Nanobody recognition of a DUF6314 domain

A phenylalanine on one strand of the Aliiroseovarius DUF6314 domain-containing protein gave the starting nanobody a resting place for both framework and CDR2 side chains. The surrounding site consisted of further strands bordered by charged loops. Nothing here was measured: the structures are models, and every statement about binding is a prediction drawn from them.

Target: MRLADFLGEWQIEREVAEETGAVHRLSGAAVFSAEPGGLLYREEGQLVTENGASFAASRVYHWCGLGDGRVKVLFADGRDFHMIDLTVAQPEDLHWCDPDQYRVSFDFSLWPTWQSVWNVSGPRKGYRMVTRYRR

Starting nanobody: QVQLQESGGGLVQPGGSLRLSCAASGSDDSTDSVGWYRQAPGKQREPVAISDFLYREAYAEPVKGRFTISRDNAQNKVYLQMNSLKPEDTAVYYCWLKASYDDLKSWGQGTQVTVSS

Predicted structure:
Amino acid sequence: MRLADFLGEWQIEREVAEETGAVHRLSGAAVFSAEPGGLLYREEGQLVTENGASFAASRVYHWCGLGDGRVKVLFADGRDFHMIDLTVAQPEDLHWCDPDQYRVSFDFSLWPTWQSVWNVSGPRKGYRMVTRYRR
Amino acid sequence: QVQLQESGGGLVQPGGSLRLSCAASGSDDSTDSVGWYRQAPGKQREPVAISDFLYREAYAEPVKGRFTISRDNAQNKVYLQMNSLKPEDTAVYYCWLKASYDDLKSWGQGTQVTVSS
């Protein structure tokens, strides 16, 4: 995969399954647009929580190309978040936020359908978040 | 357990602004989810805004574009900036914290916001 392959609009579907059994869902769109050094990722959608409450939800990240097939993903304020190795079909990374572990994996093997999976674990929390992208 | 204390409420005219603050104490963990709920007289408590690691910002439709949630993790504080206030925003506002794996949610005592001409 190349970073430029992500450009444009994607439909997204997300499920968050907490260890407690609670499930939250989001549907919406993600848009990658060009910016200096890479792509701006903007996601917007409707989040429905376990109790049926509905929210307009958004996220913003910067996807910065490193020139070697790797992407550094930054939070909107520029802090480092995680990495994606676009040279492999199923890259993984770990974001450590003591005492919690945030593990991400991607699957590009069925491009242009792709997904991200976050597995979050710690002494007092646990959930799995799956986001599926299509266009 | 975690103790939550809201502040910043008051009486304001329509179109005005208020900033609510929530201080959390008694927690020694980072939290993934913080938020604000409100309850108007004779109504059920309803969601206003959520912030967490994964969603960053989520807003109920009636407040989208007018309210902004933010956090200061170093000081264990959560804020709700409320702009363009309307009479229907009159309610007791509660901050909310998911701090336990046993599904127990913590609520503060609430802070009254009254929007009246």

Residues are numbered sequentially along each chain, not by an antibody convention. All changes were made in the nanobody, and the starting design served as the first lead.

1. T31N changed a CDR1 threonine that only grazed target K125. It likely left complex formation about the same, and the current lead stayed. The asparagine hydrogen-bonded to target D100 and, through its backbone, to K125. Such exposed bonds may barely repay the cost of displacing water.

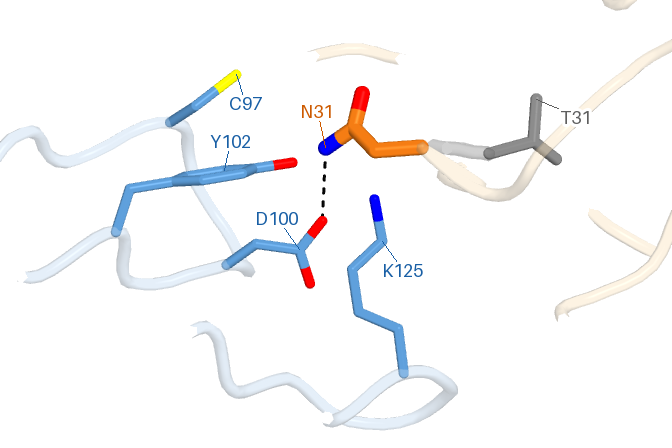
T31N beside target C97, D100, Y102 and K125, with the old side chain gray, the new one orange and target residues blue. The close-ups each come from a single predicted structure, whose polar contacts are dashed; the text counts only contacts that most of the models share.

2. L54Y replaced a CDR2 leucine packed against target Y127 and M129, while Y101L and D103I changed CDR3 residues with no steady contacts. Against the target, this variant was predicted to perform worse than the current lead. It had no reliable pose. Tyrosine may have crowded the leucine's niche, but the changes could not be separated.

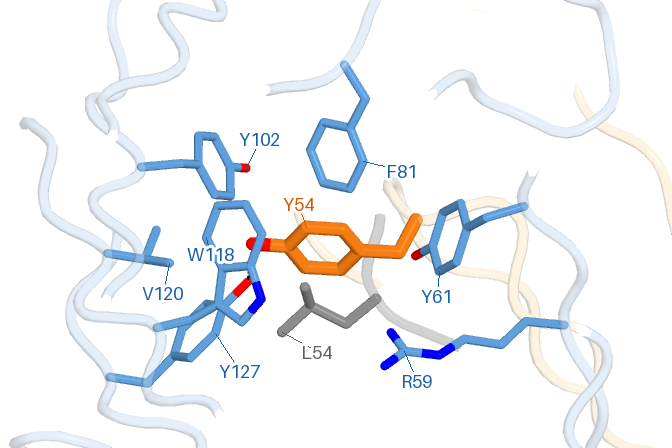
L54Y among target R59, Y61, F81, Y102, W118, V120 and Y127.

3. D29R changed a CDR1 aspartate resting on target R124, and Y101R replaced the unengaged CDR3 tyrosine. With both included, the binder was expected to outbind the current lead, and it took over that role. R101 formed a salt bridge with target E19 and hydrogen bonds to the backbone of G122, R124 and K125, while binder A99 and S100 also gained contacts. R29 lay against target R124 despite their like charges. Anchoring CDR3 seemed the likelier benefit, although neither change was tested alone.

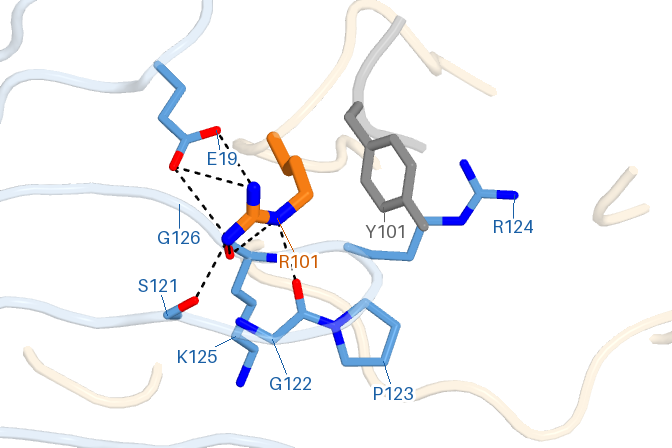
Y101R beside target E19 and the S121 to G126 segment.

4. A99I, R101I and D103N altered CDR3, where A99 touched target R124, R101 paired with E19, and D103 brushed T20. Following these changes, the binder was predicted to bind more weakly. Its placement was uncertain. Isoleucine cannot reproduce arginine's salt bridge or side-chain hydrogen bonds, which plausibly contributed.

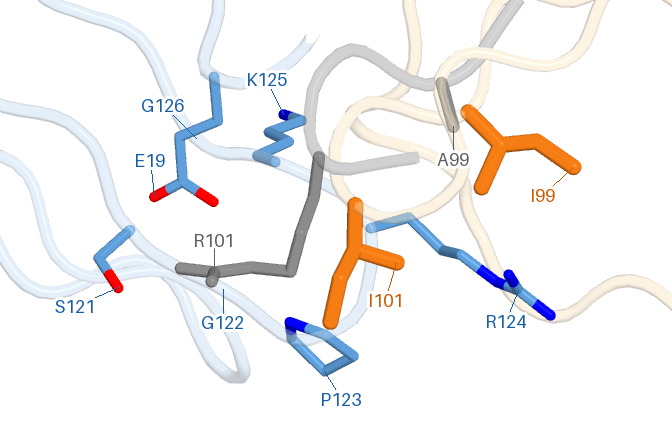
R101I and A99I laid onto the earlier pose, near target E19 and S121 to G126.

5. A58L enlarged a CDR2 alanine that lay against target F55 and A57. In the model, it rendered the binder far less sticky toward the target. No dependable pose emerged, suggesting that a space suited to a methyl group could not take leucine.

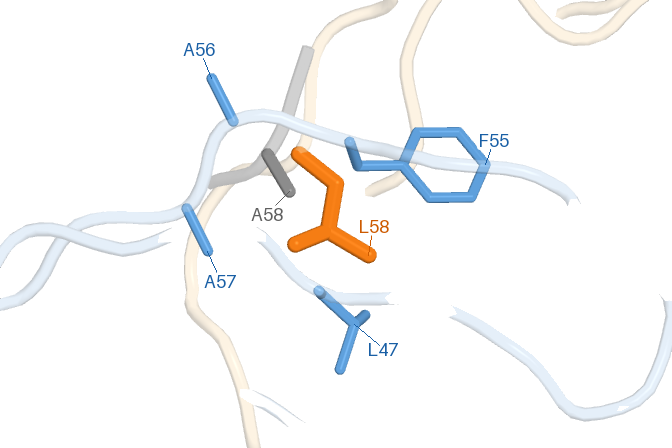
A58L beside target L47, F55, A56 and A57.

6. Y59D changed a CDR2 residue whose backbone paired with target A56, and R101H replaced the partner of target E19. Together they likely disfavored complex formation by a wide margin. The geometry was unresolved. Histidine, shorter than arginine and mostly neutral, may have lost the salt bridge, though the aspartate could also have been responsible.

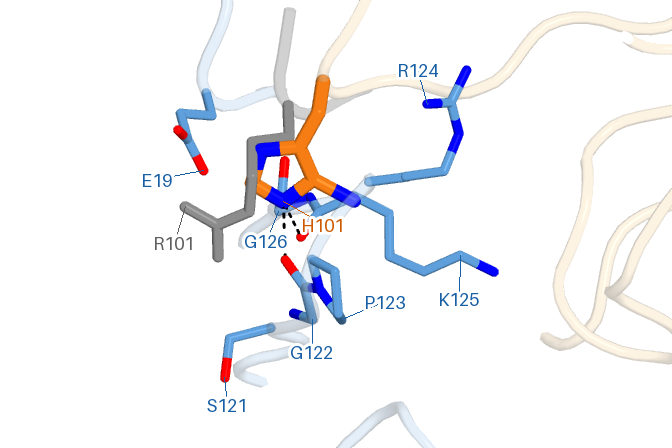
R101H near target E19 and S121 to G126.

7. S30T and D103E changed residues that skimmed the target, the first at D100 and K125 and the second at T20, while A58V replaced the alanine on target F55 and A57. This variant was predicted to perform far worse than the current lead. It could not be docked with confidence. Valine was not isolated, but the result was consistent with limited room at binder position 58.

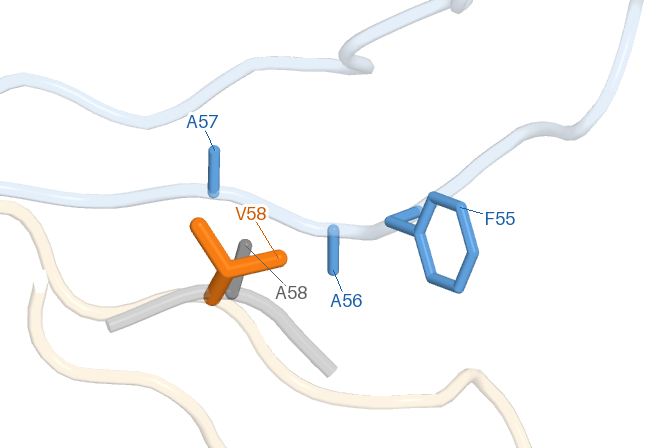
A58V beside target F55, A56 and A57.

8. T31D, Y55M and R56D changed a threonine grazing target K125, a CDR2 tyrosine packed on L47, and a CDR2 arginine close to the like-charged R79. With these included, the binder was expected to track the current lead closely, and the lead was retained. D31 and D56 formed salt bridges with target K125 and R59, respectively, but also approached the acidic D100 and E43. M55 packed on target V16, and binder A99 and S100 lost contacts. Gains and losses apparently canceled.

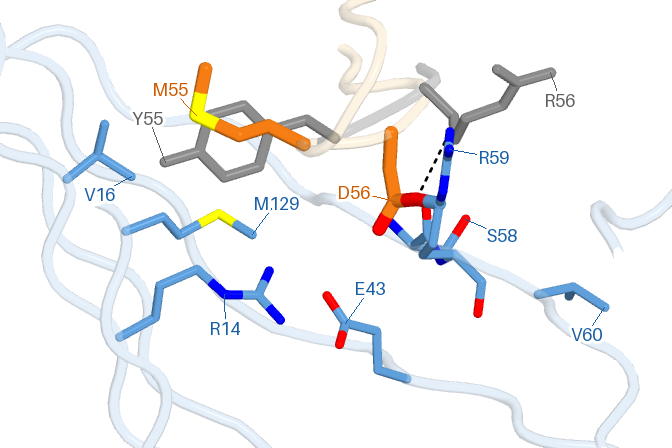
R56D and Y55M among target R14, V16, E43, S58, R59, V60 and M129.

9. D52E lengthened a CDR2 aspartate that scarcely met target Y127. S100G removed a CDR3 serine that packed on target E18 and hydrogen-bonded to the backbone of R124 and G126. Following both changes, modeled binding was weaker. No trustworthy pose was available, so the lost hydroxyl and the longer acid both remained possible causes.

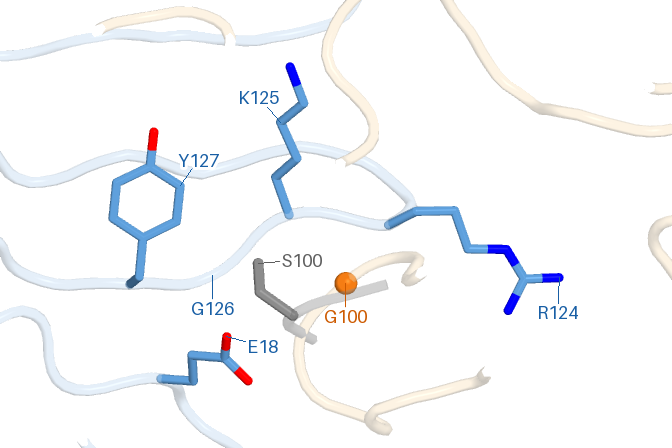
S100G laid onto the earlier pose, near target E18 and R124 to Y127.

10. E57L replaced a CDR2 glutamate whose backbone paired with target S58. It rendered the binder less sticky in the prediction. The pose was uncertain, and the contacts offered no explanation, since leucine retains the same backbone groups.

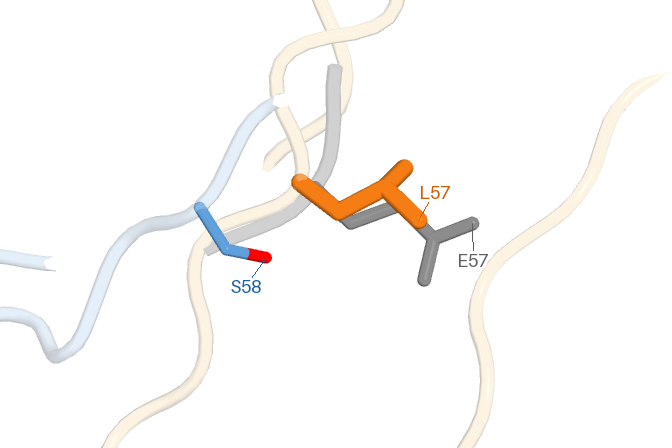
E57L beside target S58.

11. S100A removed only the hydroxyl of the serine lying by target E18, R124 and G126. It likely disfavored complex formation strongly. The binder found no convincing placement. In the current lead's arrangement, the hydrogen bond to the target G126 backbone may have helped hold CDR3.

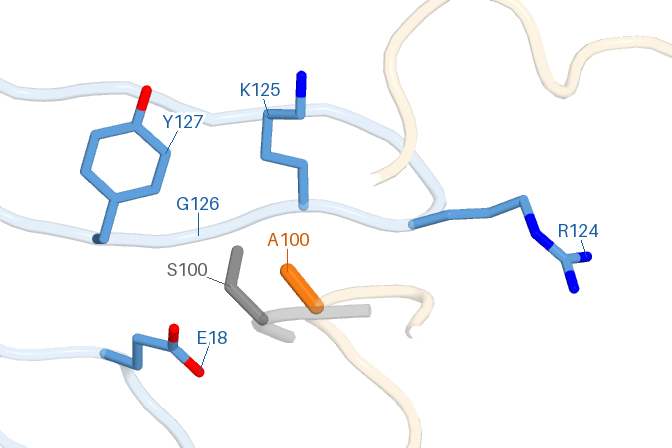
S100A near target E18 and R124 to Y127.

12. Y59I, K98F and S100Y changed the backbone partner of target A56, a CDR3 lysine salt-bridged to target E18, and the same serine. Against the target, this variant was computed to perform worse than the current lead. I59 kept the backbone bond, but F98 hardly reached E18. Y100 packed on target E18, K125 and Y127 without the serine's hydrogen bonds. Added packing apparently did not compensate for the lost polar interactions.

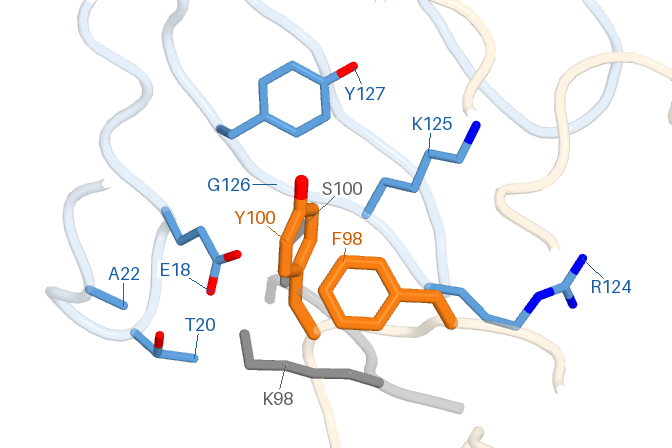
S100Y and K98F among target E18, T20, A22 and R124 to Y127.

13. S100R put a long cation in place of the serine next to target E18, R124 and G126. With it included, the binder was expected to fall far short of the current lead. No pose was well supported. Arginine's bulk, or its charge near target R124 and K125, may have outweighed any attraction to E18.

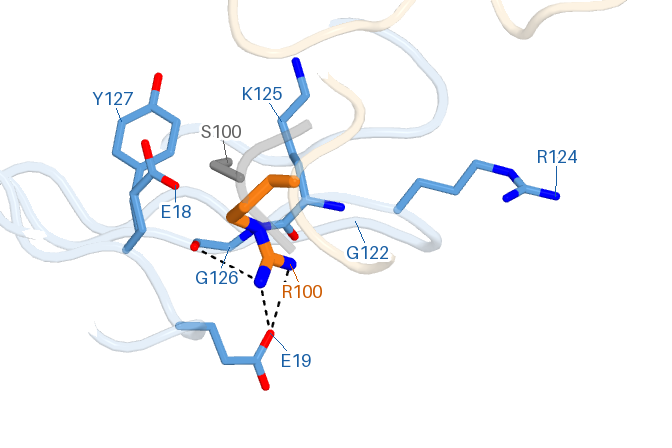
S100R near target E18, E19, G122 and R124 to Y127.

14. D52G removed the CDR2 side chain that faintly touched target Y127. Following this change, the binder was predicted to bind far more strongly and became the current lead. Glycine made no steady contact itself. Its neighbor F53 left target Y102 and gained V16 and E18, binder T31 reached target R124, and E57 lost its backbone bond to target S58. Glycine probably let the loop resettle, or spared it the cost of burying a carboxylate.

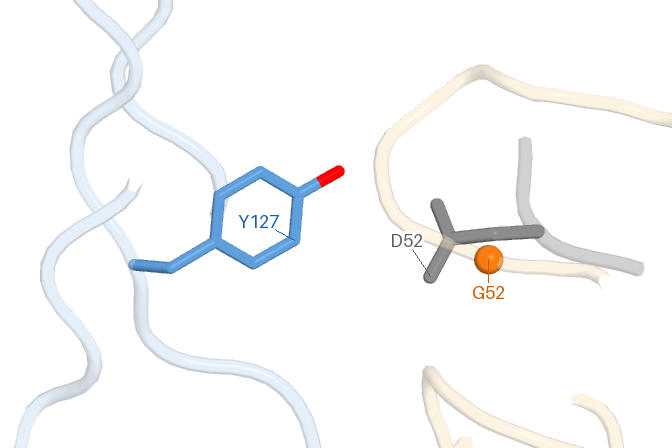
D52G near target Y127.

15. T31N, F53I and A58L changed the threonine now on target R124, the phenylalanine on V16, E18, H24 and Y127, and the alanine on F55 and A57. In the model, they rendered the binder much less sticky. Its position was poorly defined. A58L had been damaging alone and might have sufficed, leaving the cost of losing the aromatic ring unknown.

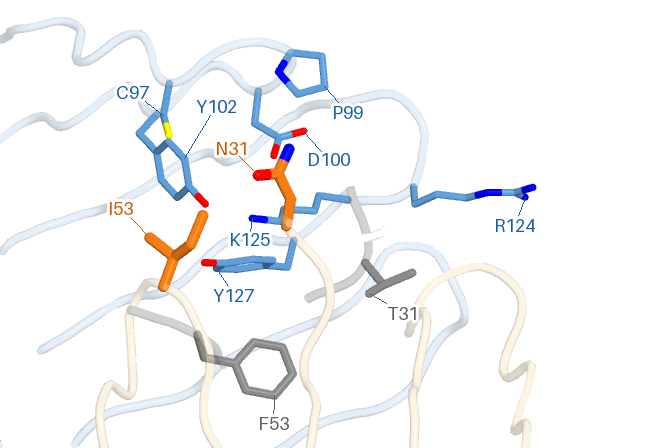
F53I and T31N laid onto the earlier pose, near target C97, P99, D100, Y102, R124, K125 and Y127.

16. T31N, R56G and S100A replaced the threonine on target R124, the arginine near R79, and the serine contacting E18, E19, R124 and G126. Together they likely favored complex formation, and the variant became the current lead. The pose shifted. N31 hydrogen-bonded to target C97, D100 and K125, G56 brushed S58 and R59, and A100 packed on R124. Relief of charge repulsion at binder position 56 may have helped, and the new arrangement apparently made the serine hydroxyl dispensable. No single change could be credited.

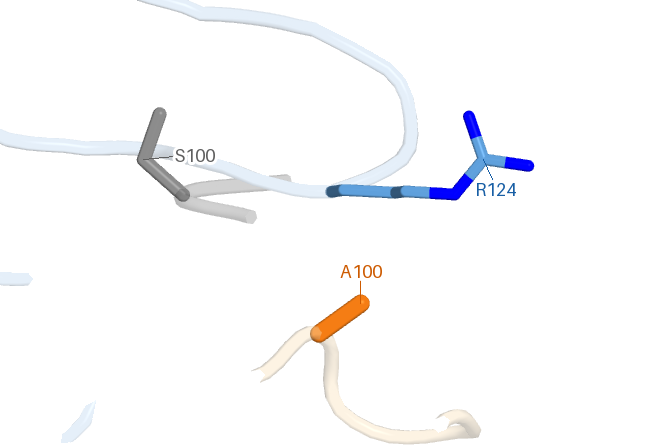
S100A near target R124, with the old binder laid onto the new pose.

Variant 16 was the best overall, carrying D29R, T31N, D52G, R56G, S100A and Y101R. Its interface was modeled with confidence, and its predicted binding far exceeded that of the starting design.

Final nanobody: QVQLQESGGGLVQPGGSLRLSCAASGSDRSNDSVGWYRQAPGKQREPVAISGFLYGEAYAEPVKGRFTISRDNAQNKVYLQMNSLKPEDTAVYYCWLKAARDDLKSWGQGTQVTVSS

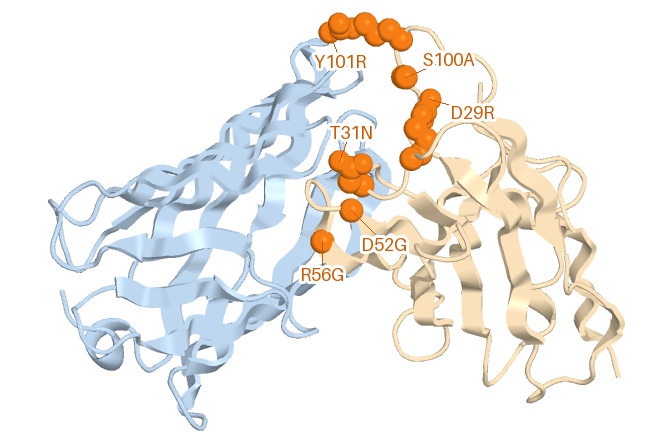
The final complex, with the target pale blue, the binder pale orange and side chains that differ from the start as orange spheres.

The predictions favored a hydrophobic CDR2 core with polar anchors around it. In the final model, the binder's aromatic F53 lay among target F81, Y102, W118, V120, Y127 and M129. Binder L54 covered target V16, E18, H24 and Y127, and Y55 covered L47 and T49. Binder P47, I50 and the small A58 rested on target F55, while the backbone at binder positions 57 and 59 paired with target S58 and A56. Basic K98 and R101 in CDR3 met target E18 and E19, and N31 and D32 in CDR1 supplied polar partners for target K125.

The predictions also favored glycine at binder position 52 and a small residue at 100, where the choice between serine and alanine depended on the accompanying changes. They argued against bulk at 58 or 100, leucine at 57, and combinations that removed the positive charge at 98 or 101.